The target was NAD(P)HX dehydratase from Lactobacillales.

Target sequence: MQNLSERCLTVIQKRPQNSHKGTFGRTVLIGGNAQFGGAIMMSAEACVNAGSGLTTVITDPNNHQALHARIPEVMTVDWNDNKRCDSVLASADVILIGPGLGEDEKSQELLTYTFQKQAENQLLVIDGSAITLFAKNDENLPHPTQTIFTPHQMEWQRLSGIKIADQTEEINQAVQEKLEATIVLKSHHTEIYSTQGSFLESIR

Starting binder sequence: RRRRFRSARDLLEYLRRNSPDFGRPGRRFAALFFVLVNLFRLDDPDDDDERRLEQALAVLRAVGLIDDGFDFRRFRRR

The predicted pose of the binder on its target:
């Protein structure tokens, strides 16, 4: 006969019983179309493994089962479910859009929708194809000083109009001043341009 | 002896315990920090976490979540 008190103790010990002081904020990740779900899965897994408090992925429904199988703690939202998207975006501390997003009409709708929902107290990170979509369209950032672009050099060329060979500190800074957003330029050295000036990461 | 962090989570736990400023701005700090470190890792998976930390802190500074007086290095051993 199995000991009932051992079974009860096991259940009690497995339940989280303390308030987690490790709650580190709420991140909402937007991306991962039907063909390119891997990038958003890697982004979500990294956020959860790093100890992000609540990670929600707004994505193509085709990615939901794979996300739950790989990262059971992630919340997923069908990117066609506007009511749920509104709810999770309202509570986000940081919104990331781009990984595996694509460049089709739905991807553009998601970018525009994200701009409509970003509150002034929410940080927005625009990465990958979302940078290219922004560069193609004449939309204004709702909160430029709460917006961070993370382009590689070709994405920066599309966004800024600066050919890669001409992407010097002074020229990049002048375009950043027009955008007012923080630019994290990913080349062989990461360069950061903001309203406070430029910052070039040196290796040691 | 320098302190090494095995993950962005380890670093954030260290900062939370050792920073009296961890509060509402600390949640945005934390969430942005995790996003940035993740993006930097995906871009260069062979880079080290110390460089990713410095990049993330520079962005946090750029968006005003920490000021120029914030000195992460005072929590590092030599």
């Amino acid at each position: 006969m199995q000991n009932l008190s051992e079974r009860c103790l096991t259940v009690i010990q497995k339940r989280p019983q303390n308030s987690h002081k490790g709650t580190f904020g709420r991140t909402v990740l937007i991306g991962g179309n039907a063909q390119f779900g891997g990038a958003i899965m890697m982004s979500a897994e990294a956020c959860v493994n790093a100890g992000s408090g609540l990670t929600t992925v707004i994505t193509d429904p085709n990615n939901h089962q794979a996300l739950h199988a790989r990262i059971p703690e992630v919340m997923t939202v069908d990117w066609n479910d506007n009511k749920r998207c509104d709810s999770v975006l309202a509570s986000a501390d940081v919104i990331l859009i781009g990984p595996g997003l694509g460049e089709d009409e739905k991807s553009q709708e998601l970018l525009t929708y994200t701009f409509q929902k970003q509150a002034e107290n929410q940080l927005l990170v625009i990465d990958g194809s979302a940078i290219t979509l922004f560069a193609k369209n004449d939309e204004n950032l709702p909160h430029p000083t709460q917006t961070i672009f993370t382009p590689h050099q070709m994405e920066w060329q599309r966004l800024s109009g600066i050919k890669i060979a001409d992407q010097t500190e002074e020229i990049n800074q002048a375009v950043q001043e027009k955008l007012e957003a923080t630019i994290v330029l990913k080349s062989h050295h990461t360069e950061i341009y903001s309203t406070q000036g430029s910052f070039l990461e040196s290796i040691r | 002896r320098r302190r090494r962090f095995r993950s962005a989570r380890d670093l954030l736990e260290y900062l939370r315990r050792n920073s009296p400023d961890f509060g509402r701005p600390g949640r945005r700090f934390a969430a942005l920090f995790f996003v940035l470190v993740n993006l930097f890792r995906l871009d260069d998976p062979d880079d080290d976490d110390e460089r990713r930390l410095e990049q993330a802190l520079a962005v946090l500074r750029a968006v005003g979540l920490i000021d120029d007086g914030f000195d992460f290095r005072r929590f590092r051993r030599r």

All structures and changes in binding described here were predicted computationally, and none was measured experimentally.

The first candidate carried the binder mutations p.Phe22Trp and p.Val59Ile. Loop residue Phe22 had no stable target contact, while Val59 in helix 3 lay against target Ile148 and Ile192. The candidate scored below the starting binder, which remained the parent sequence. Ile59 traded target Ile148 for Val184 as the binder shifted, suggesting that an extra methyl group fitted poorly, although Trp22 may have contributed.

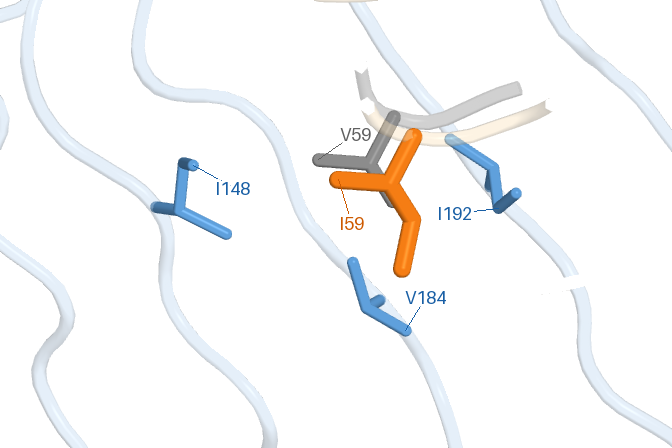
Binder mutation p.Val59Ile, with the old side chain in gray, the new one in orange, and target Ile148, Val184 and Ile192 in blue. In every panel, a dashed line is a polar contact in that particular model; some don't hold up in repeat predictions, and the text doesn't count them.

Next, p.Arg28Tyr was paired with p.Gln55Ala. Arg28 in helix 2 touched target Asp93 and Leu123 and hydrogen-bonded to Gln146 and the Asn121 backbone; Gln55 in helix 3 hydrogen-bonded to target Thr190. The pair was expected to hurt binding. Tyr28 retained target Asp93 and Asn121, and Ala55 met target Glu201, but the bonds to Gln146 and Thr190 disappeared, a plausible cost.

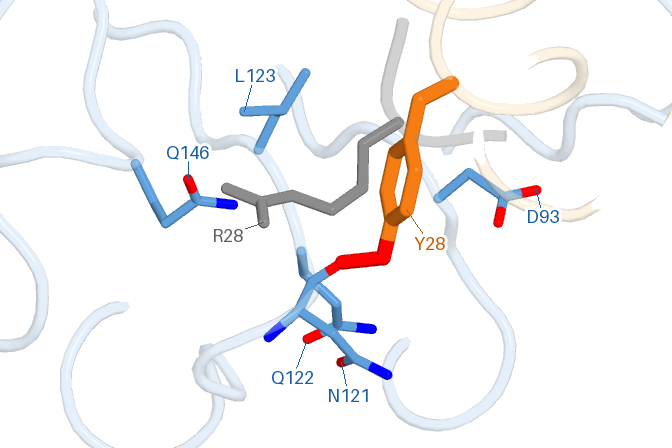
Mutation p.Arg28Tyr beside target Asp93, Asn121, Leu123 and Gln146.

The third candidate combined p.Leu12Phe, p.Leu32Lys and p.Gln55Asn. Leu12 in helix 1 touched target Phe24, Leu32 in helix 2 rested on target Val94, Leu123 and Ile148, and Gln55 bonded to target Thr190. It scored far below the parent sequence and could not be placed reliably on the target. A charged lysine in that hydrophobic patch was the likeliest cause.

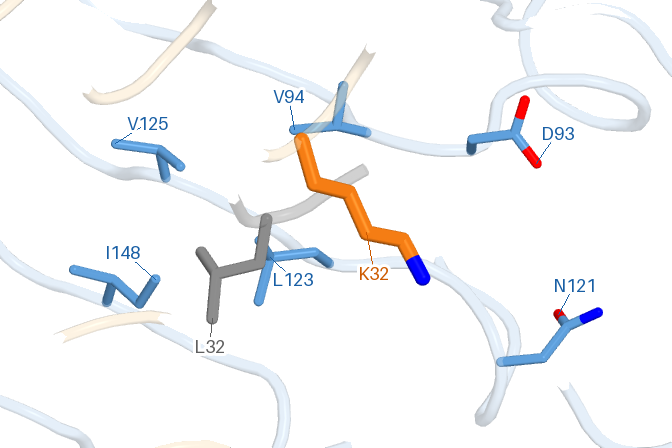
Mutation p.Leu32Lys with target Val94, Leu123 and Ile148.

In helix 2, p.Ala31His and p.Val35Gly replaced an alanine lying against target Gly25 and Val94, with a backbone bond to Phe24, and a valine touching target Thr27. They were expected to hurt binding severely. No dependable arrangement emerged; histidine may have been too bulky, and glycine could have weakened both packing and the helix.

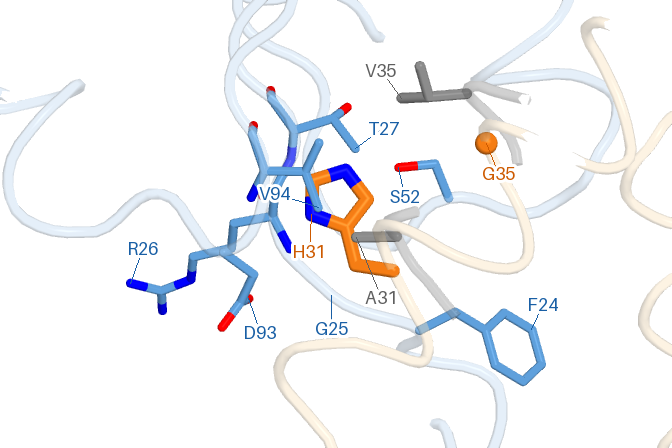
Mutations p.Ala31His and p.Val35Gly near target Phe24, Gly25, Thr27 and Val94.

Another candidate introduced p.Arg9Thr, p.Arg28Met and p.Arg51Asn, one per helix. Arg9 contacted target Ala50 and Gly51, Arg28 bonded to target Asn121 and Gln146, and Arg51 grazed target Ile203. It scored about level with the parent sequence and was not adopted. Thr9 disengaged and Met28 kept only target Leu123. Binder Arg24 took over the bond to the target Asn121 backbone, possibly compensating.

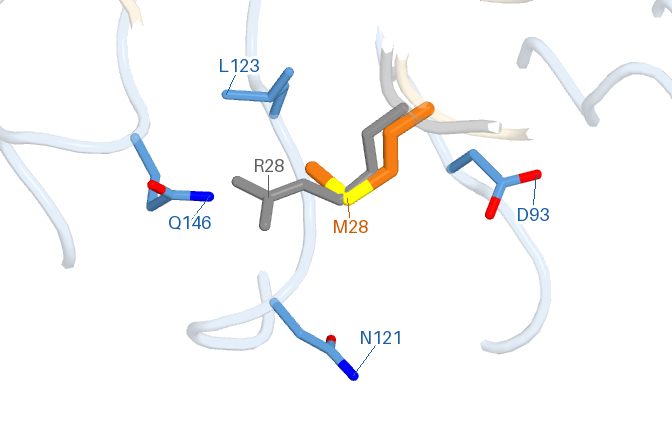
Mutation p.Arg28Met with target Asp93, Asn121, Leu123 and Gln146.

Mutations p.Ala8Leu, p.Leu32Val and p.Asp43Ser followed. Ala8 brushed target Ala50, Leu32 occupied its hydrophobic patch, and Asp43 in helix 2 formed a salt bridge with target Lys186. This combination scored below the parent sequence. Val32 no longer reached target Ile148, and Ser43 offered Lys186 a hydrogen bond without a complementary charge; either loss could have mattered.

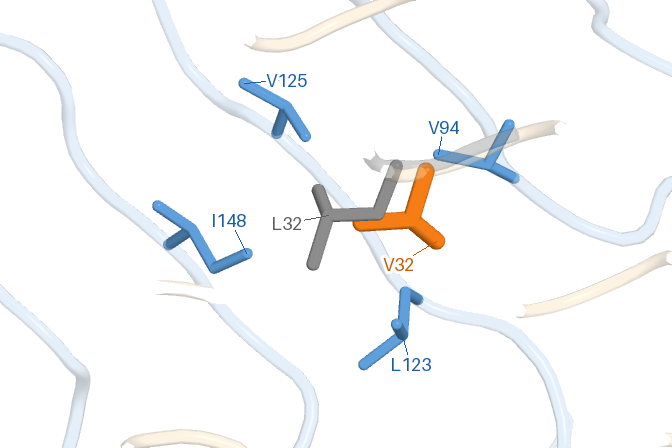
Mutation p.Leu32Val beside target Val94, Leu123 and Ile148.

Along helix 2, p.Phe34Leu, p.Phe40Val and p.Leu42Val were made together. Phe34 covered target Phe24, Ala50, Gly51 and Ser52, while Phe40 and Leu42 touched target Val184 and Met42, respectively. The set was expected to hurt binding. Leu34 retained only target Ala50 and Ser52, and neither valine held a stable contact, so the smaller side chains probably buried too little surface.

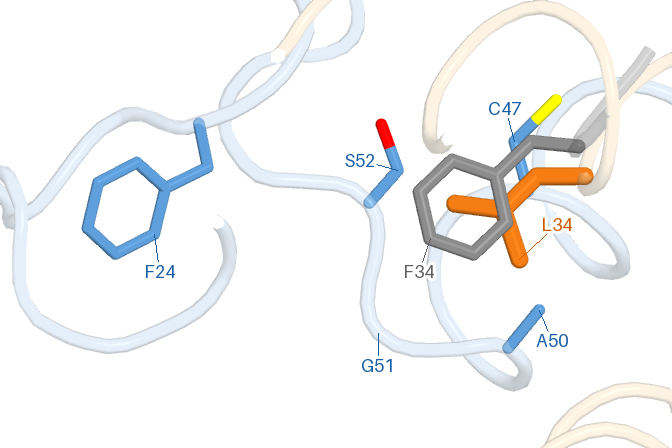
Mutation p.Phe34Leu with target Phe24, Ala50, Gly51 and Ser52.

The eighth candidate carried p.Arg17Glu, at a helix 1 position without lasting target contact, and p.Gln55Leu, at the glutamine bonded to target Thr190. It scored above the parent sequence and replaced it. Leu55 lay against target Thr190 and Ile192, and the shifted binder brought its Phe22 and Phe29 onto target Ile12. Leucine plausibly suited this partly hydrophobic surface, although an indirect effect of Glu17, still without contacts, could not be excluded.

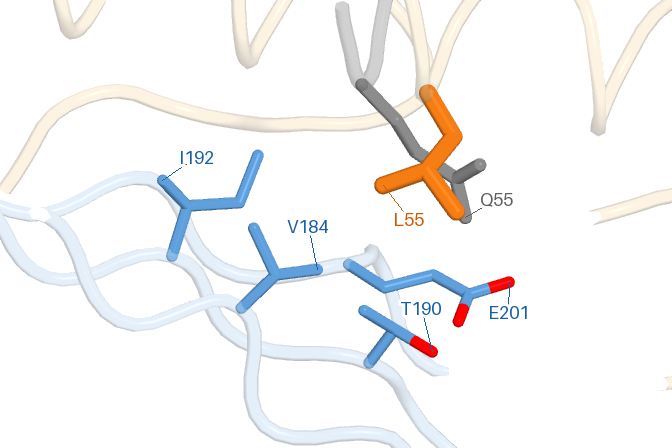
Mutation p.Gln55Leu near target Thr190 and Ile192.

On this background, p.Ala30Gly and p.Phe34Ile altered helix 2, where Ala30 now lacked a stable contact and Phe34 touched target Ala50, Gly51 and Ser52. Predicted binding was essentially unchanged, and the parent sequence was retained. Ile34 met target Cys47 and Ala50, apparently an adequate substitute for the aromatic packing.

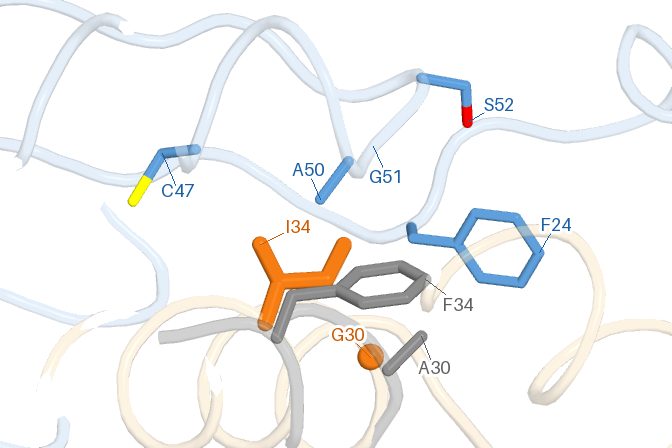
Mutations p.Phe34Ile and p.Ala30Gly with target Phe24, Cys47 and Ala50.

The next candidate combined p.Arg28Val, p.Val59Ile and p.Phe70Met. Arg28 contacted target Leu123 and Gln146, Val59 sat among target Ile148, Val184 and Ile192, and loop residue Phe70 touched target Arg7. It scored below the parent sequence. Val28 touched target Asp93 and Leu123 without bonding to Gln146, Ile59 again lost target Ile148, and Met70 disengaged, leaving several possible causes.

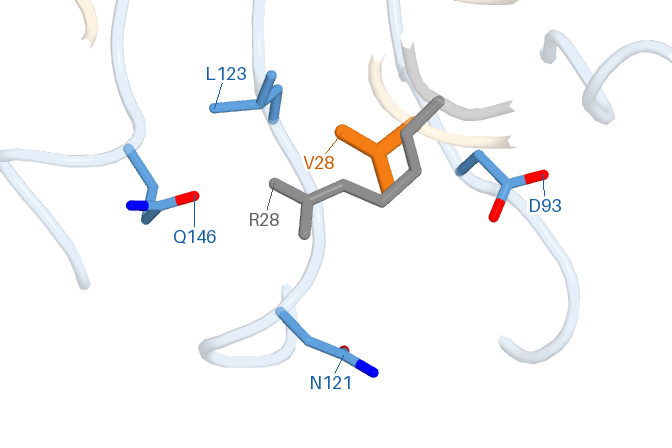
Mutation p.Arg28Val beside target Asp93, Leu123 and Gln146.

Mutations p.Leu15His and p.Val59Glu changed a helix 1 leucine that skimmed target Ile12 and the valine among target Ile148, Val184 and Ile192. They were expected to hurt binding greatly. The complex could not be modelled with confidence, most likely because burying a carboxylate among aliphatic side chains is costly.

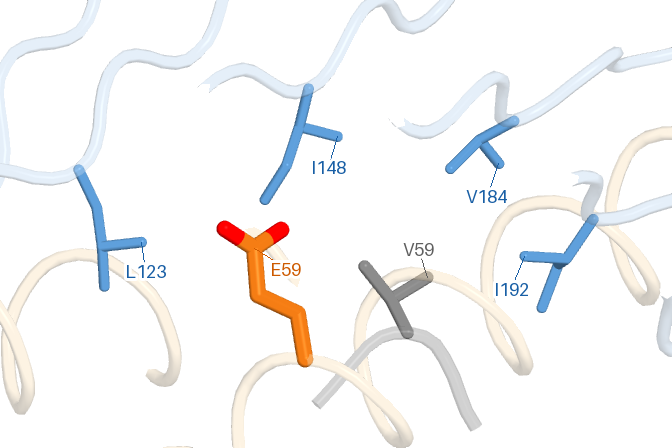
Mutation p.Val59Glu with target Ile148, Val184 and Ile192.

The twelfth candidate paired p.Ala30Gly with p.Leu39Gln in helix 2. Ala30 had no regular partner, whereas Leu39 touched target Leu96, Asp127 and Thr150. Scoring on a par with the parent sequence, it was not carried forward. Gln39 kept target Leu96 and hydrogen-bonded to target Ser43 and Asp127, which may have offset the cost of burying an amide.

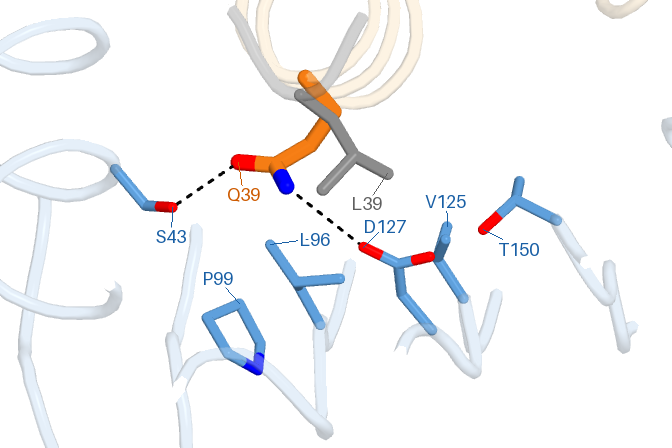
Mutation p.Leu39Gln near target Ser43, Leu96 and Asp127.

Next came p.Ala31Ile and p.Ile66Val. Ala31 rested on target Val94, and loop residue Ile66 grazed target Val11. The candidate scored far below the parent sequence. Ile31 contacted target Gly25, Arg26, Asp93 and Val94, but binder Val35 lost target Thr27, and binder Phe22 and Phe29 left target Ile12. As suspected for histidine, the larger side chain probably propped helix 2 away from the surface.

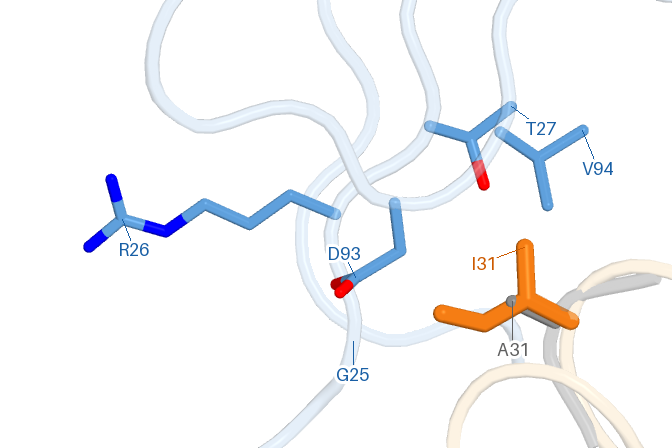
Mutation p.Ala31Ile with target Gly25, Arg26, Asp93 and Val94.

Mutations p.Pro20Phe, p.Arg51Ser and p.Arg78Gln were then combined. Loop residue Pro20 had no stable contact, Arg51 bonded to target Thr190 and Glu201, and terminal Arg78 bonded to target Glu169 and the Ser198 backbone. Together they were expected to hurt binding. Phe20 reached target Ile12, but the salt bridges to both glutamates vanished, as did the binder tail's backbone bonds to target Ser198, Leu200 and Ser202. These losses presumably outweighed the gain.

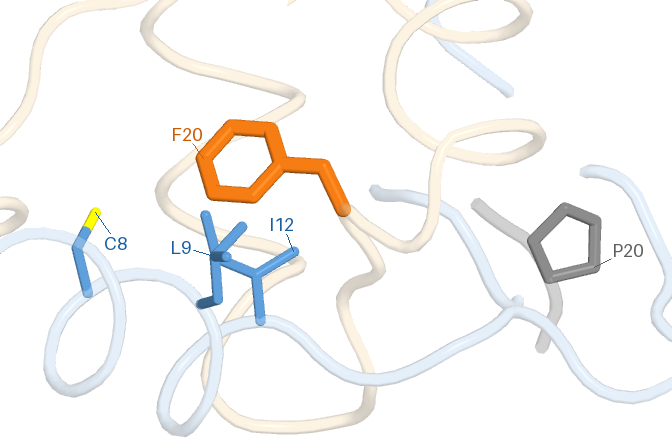
Mutation p.Pro20Phe beside target Cys8, Leu9 and Ile12.

Another candidate carried p.Arg3Gly, in a loop without persistent contacts at that position, and p.Leu57Phe, where helix 3 touched target Cys8. It scored below the parent sequence. Neither new residue engaged the target, and binder Phe22 and Phe29 lost target Ile12, perhaps because the ring fitted poorly beside the target's N-terminal segment.

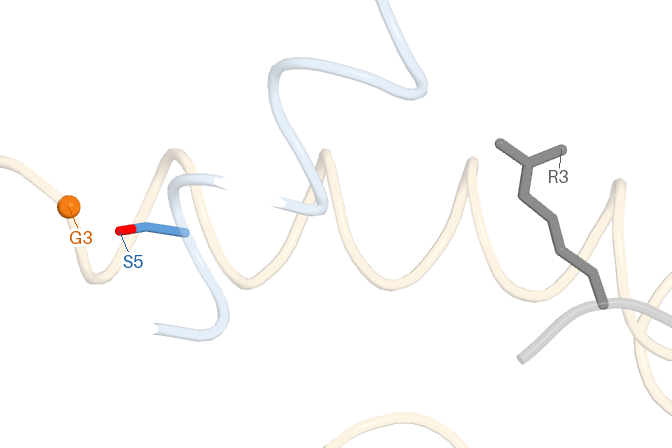
Mutation p.Arg3Gly with target Ser5.

Mutations p.Arg1Tyr and p.Leu55Phe replaced the unengaged first residue and the leucine on target Thr190 and Ile192. This pair was expected to hurt binding substantially. Tyr1 stayed free, and Phe55 added target Val184 and Phe199, but binder Val35 and Leu39 lost target Thr27 and Leu96, respectively. Accommodating the ring may have unseated helix 2.

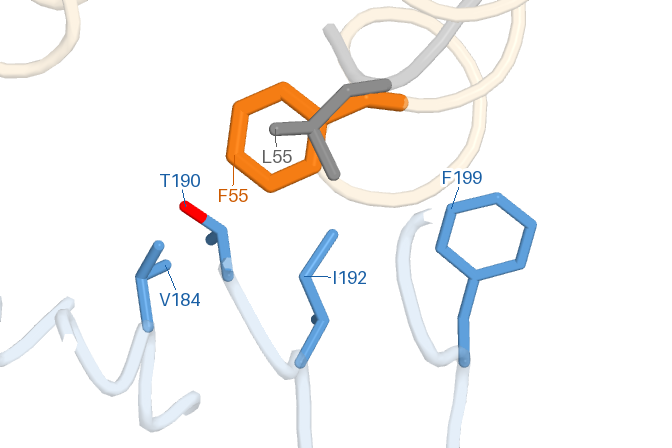
Mutation p.Leu55Phe near target Val184, Thr190, Ile192 and Phe199.

The seventeenth candidate introduced p.Tyr14Phe, p.Ala62Leu and p.Phe70Leu. Tyr14 lacked a stable contact, Ala62 in helix 3 touched target Phe199 and bonded through its backbone to Ser194, and Phe70 met target Arg7. It scored below the parent sequence. Leu62 added target Ile192, Gly197 and Ser198, while Leu55 lost Ile192 and Leu70 disengaged, suggesting that new packing displaced useful contacts.

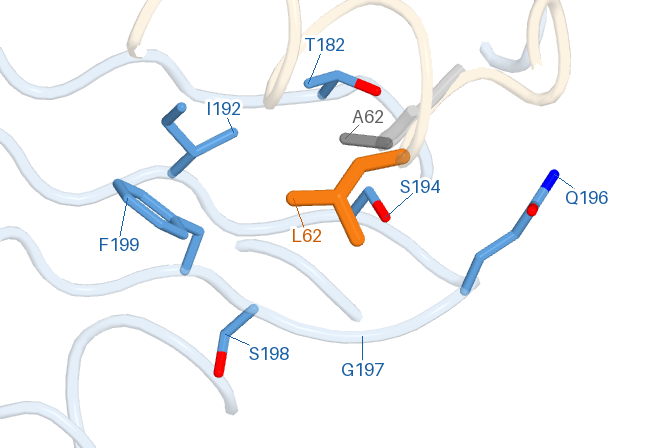
Mutation p.Ala62Leu with target Ile192, Ser194, Gly197 and Phe199.

Mutations p.Gly23Val, p.Arg27Pro and p.Asn38Ala were tested together. Loop residue Gly23 brushed target Arg15 and Pro16; in helix 2, Arg27 lay along target Thr23, Phe24 and Gly25, and Asn38 touched target Ala46. The combination was expected to help binding and was kept. Val23 made no lasting contact, Pro27 met target Asp93, Ala38 touched target Ala46 and Cys47, and binder Arg9 engaged target Phe24 and Gly51. Proline may have steadied the start of the helix, and alanine may have suited its nonpolar neighbors, but neither was tested alone.

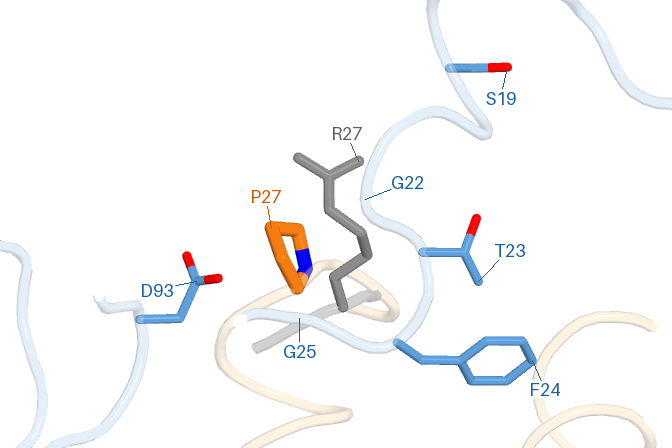
Mutation p.Arg27Pro beside target Thr23, Phe24, Gly25 and Asp93.

This candidate was the best overall. Carrying p.Arg17Glu, p.Gly23Val, p.Arg27Pro, p.Asn38Ala and p.Gln55Leu, it scored far above the starting binder and had a confidently predicted interface.

Final binder sequence: RRRRFRSARDLLEYLRENSPDFVRPGPRFAALFFVLVALFRLDDPDDDDERRLELALAVLRAVGLIDDGFDFRRFRRR

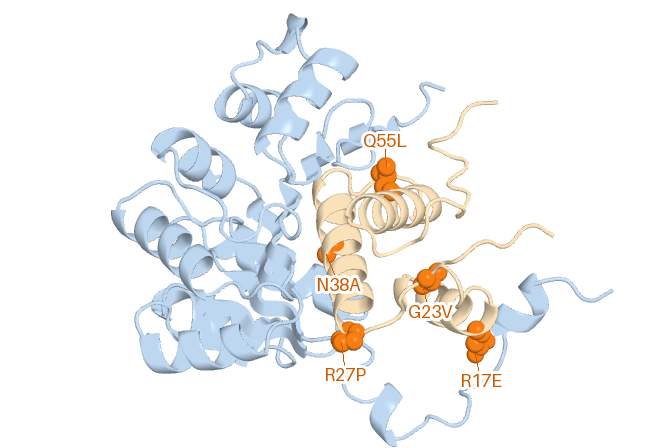
The final complex, with the target in pale blue, the binder in pale orange and side chains differing from the start as orange spheres.

Overall, the predictions favored a closely fitted, mostly hydrophobic face on binder helices 2 and 3, although individual preferences were inferred from combined mutations. On helix 2, they favored small Ala31 against target Gly25 and Val94, Ala38 against target Ala46 and Cys47, Leu32 on target Val94, Leu123 and Ile148, Val35 on target Thr27, and sizeable nonpolar residues at positions 34, 40 and 42. Position 39 tolerated glutamine. On helix 3, they favored Leu55 by target Thr190 and Val59 on target Val184 and Ile192. Binder Asp43 and Arg51 supplied flanking salt bridges to target Lys186 and Glu201, though one candidate lost Arg51 without evident cost. The predictions disfavored charge at binder positions 32 and 59, extra bulk at 31, 59 and 62, and an aromatic ring at 55, even where the larger residue gained contacts of its own.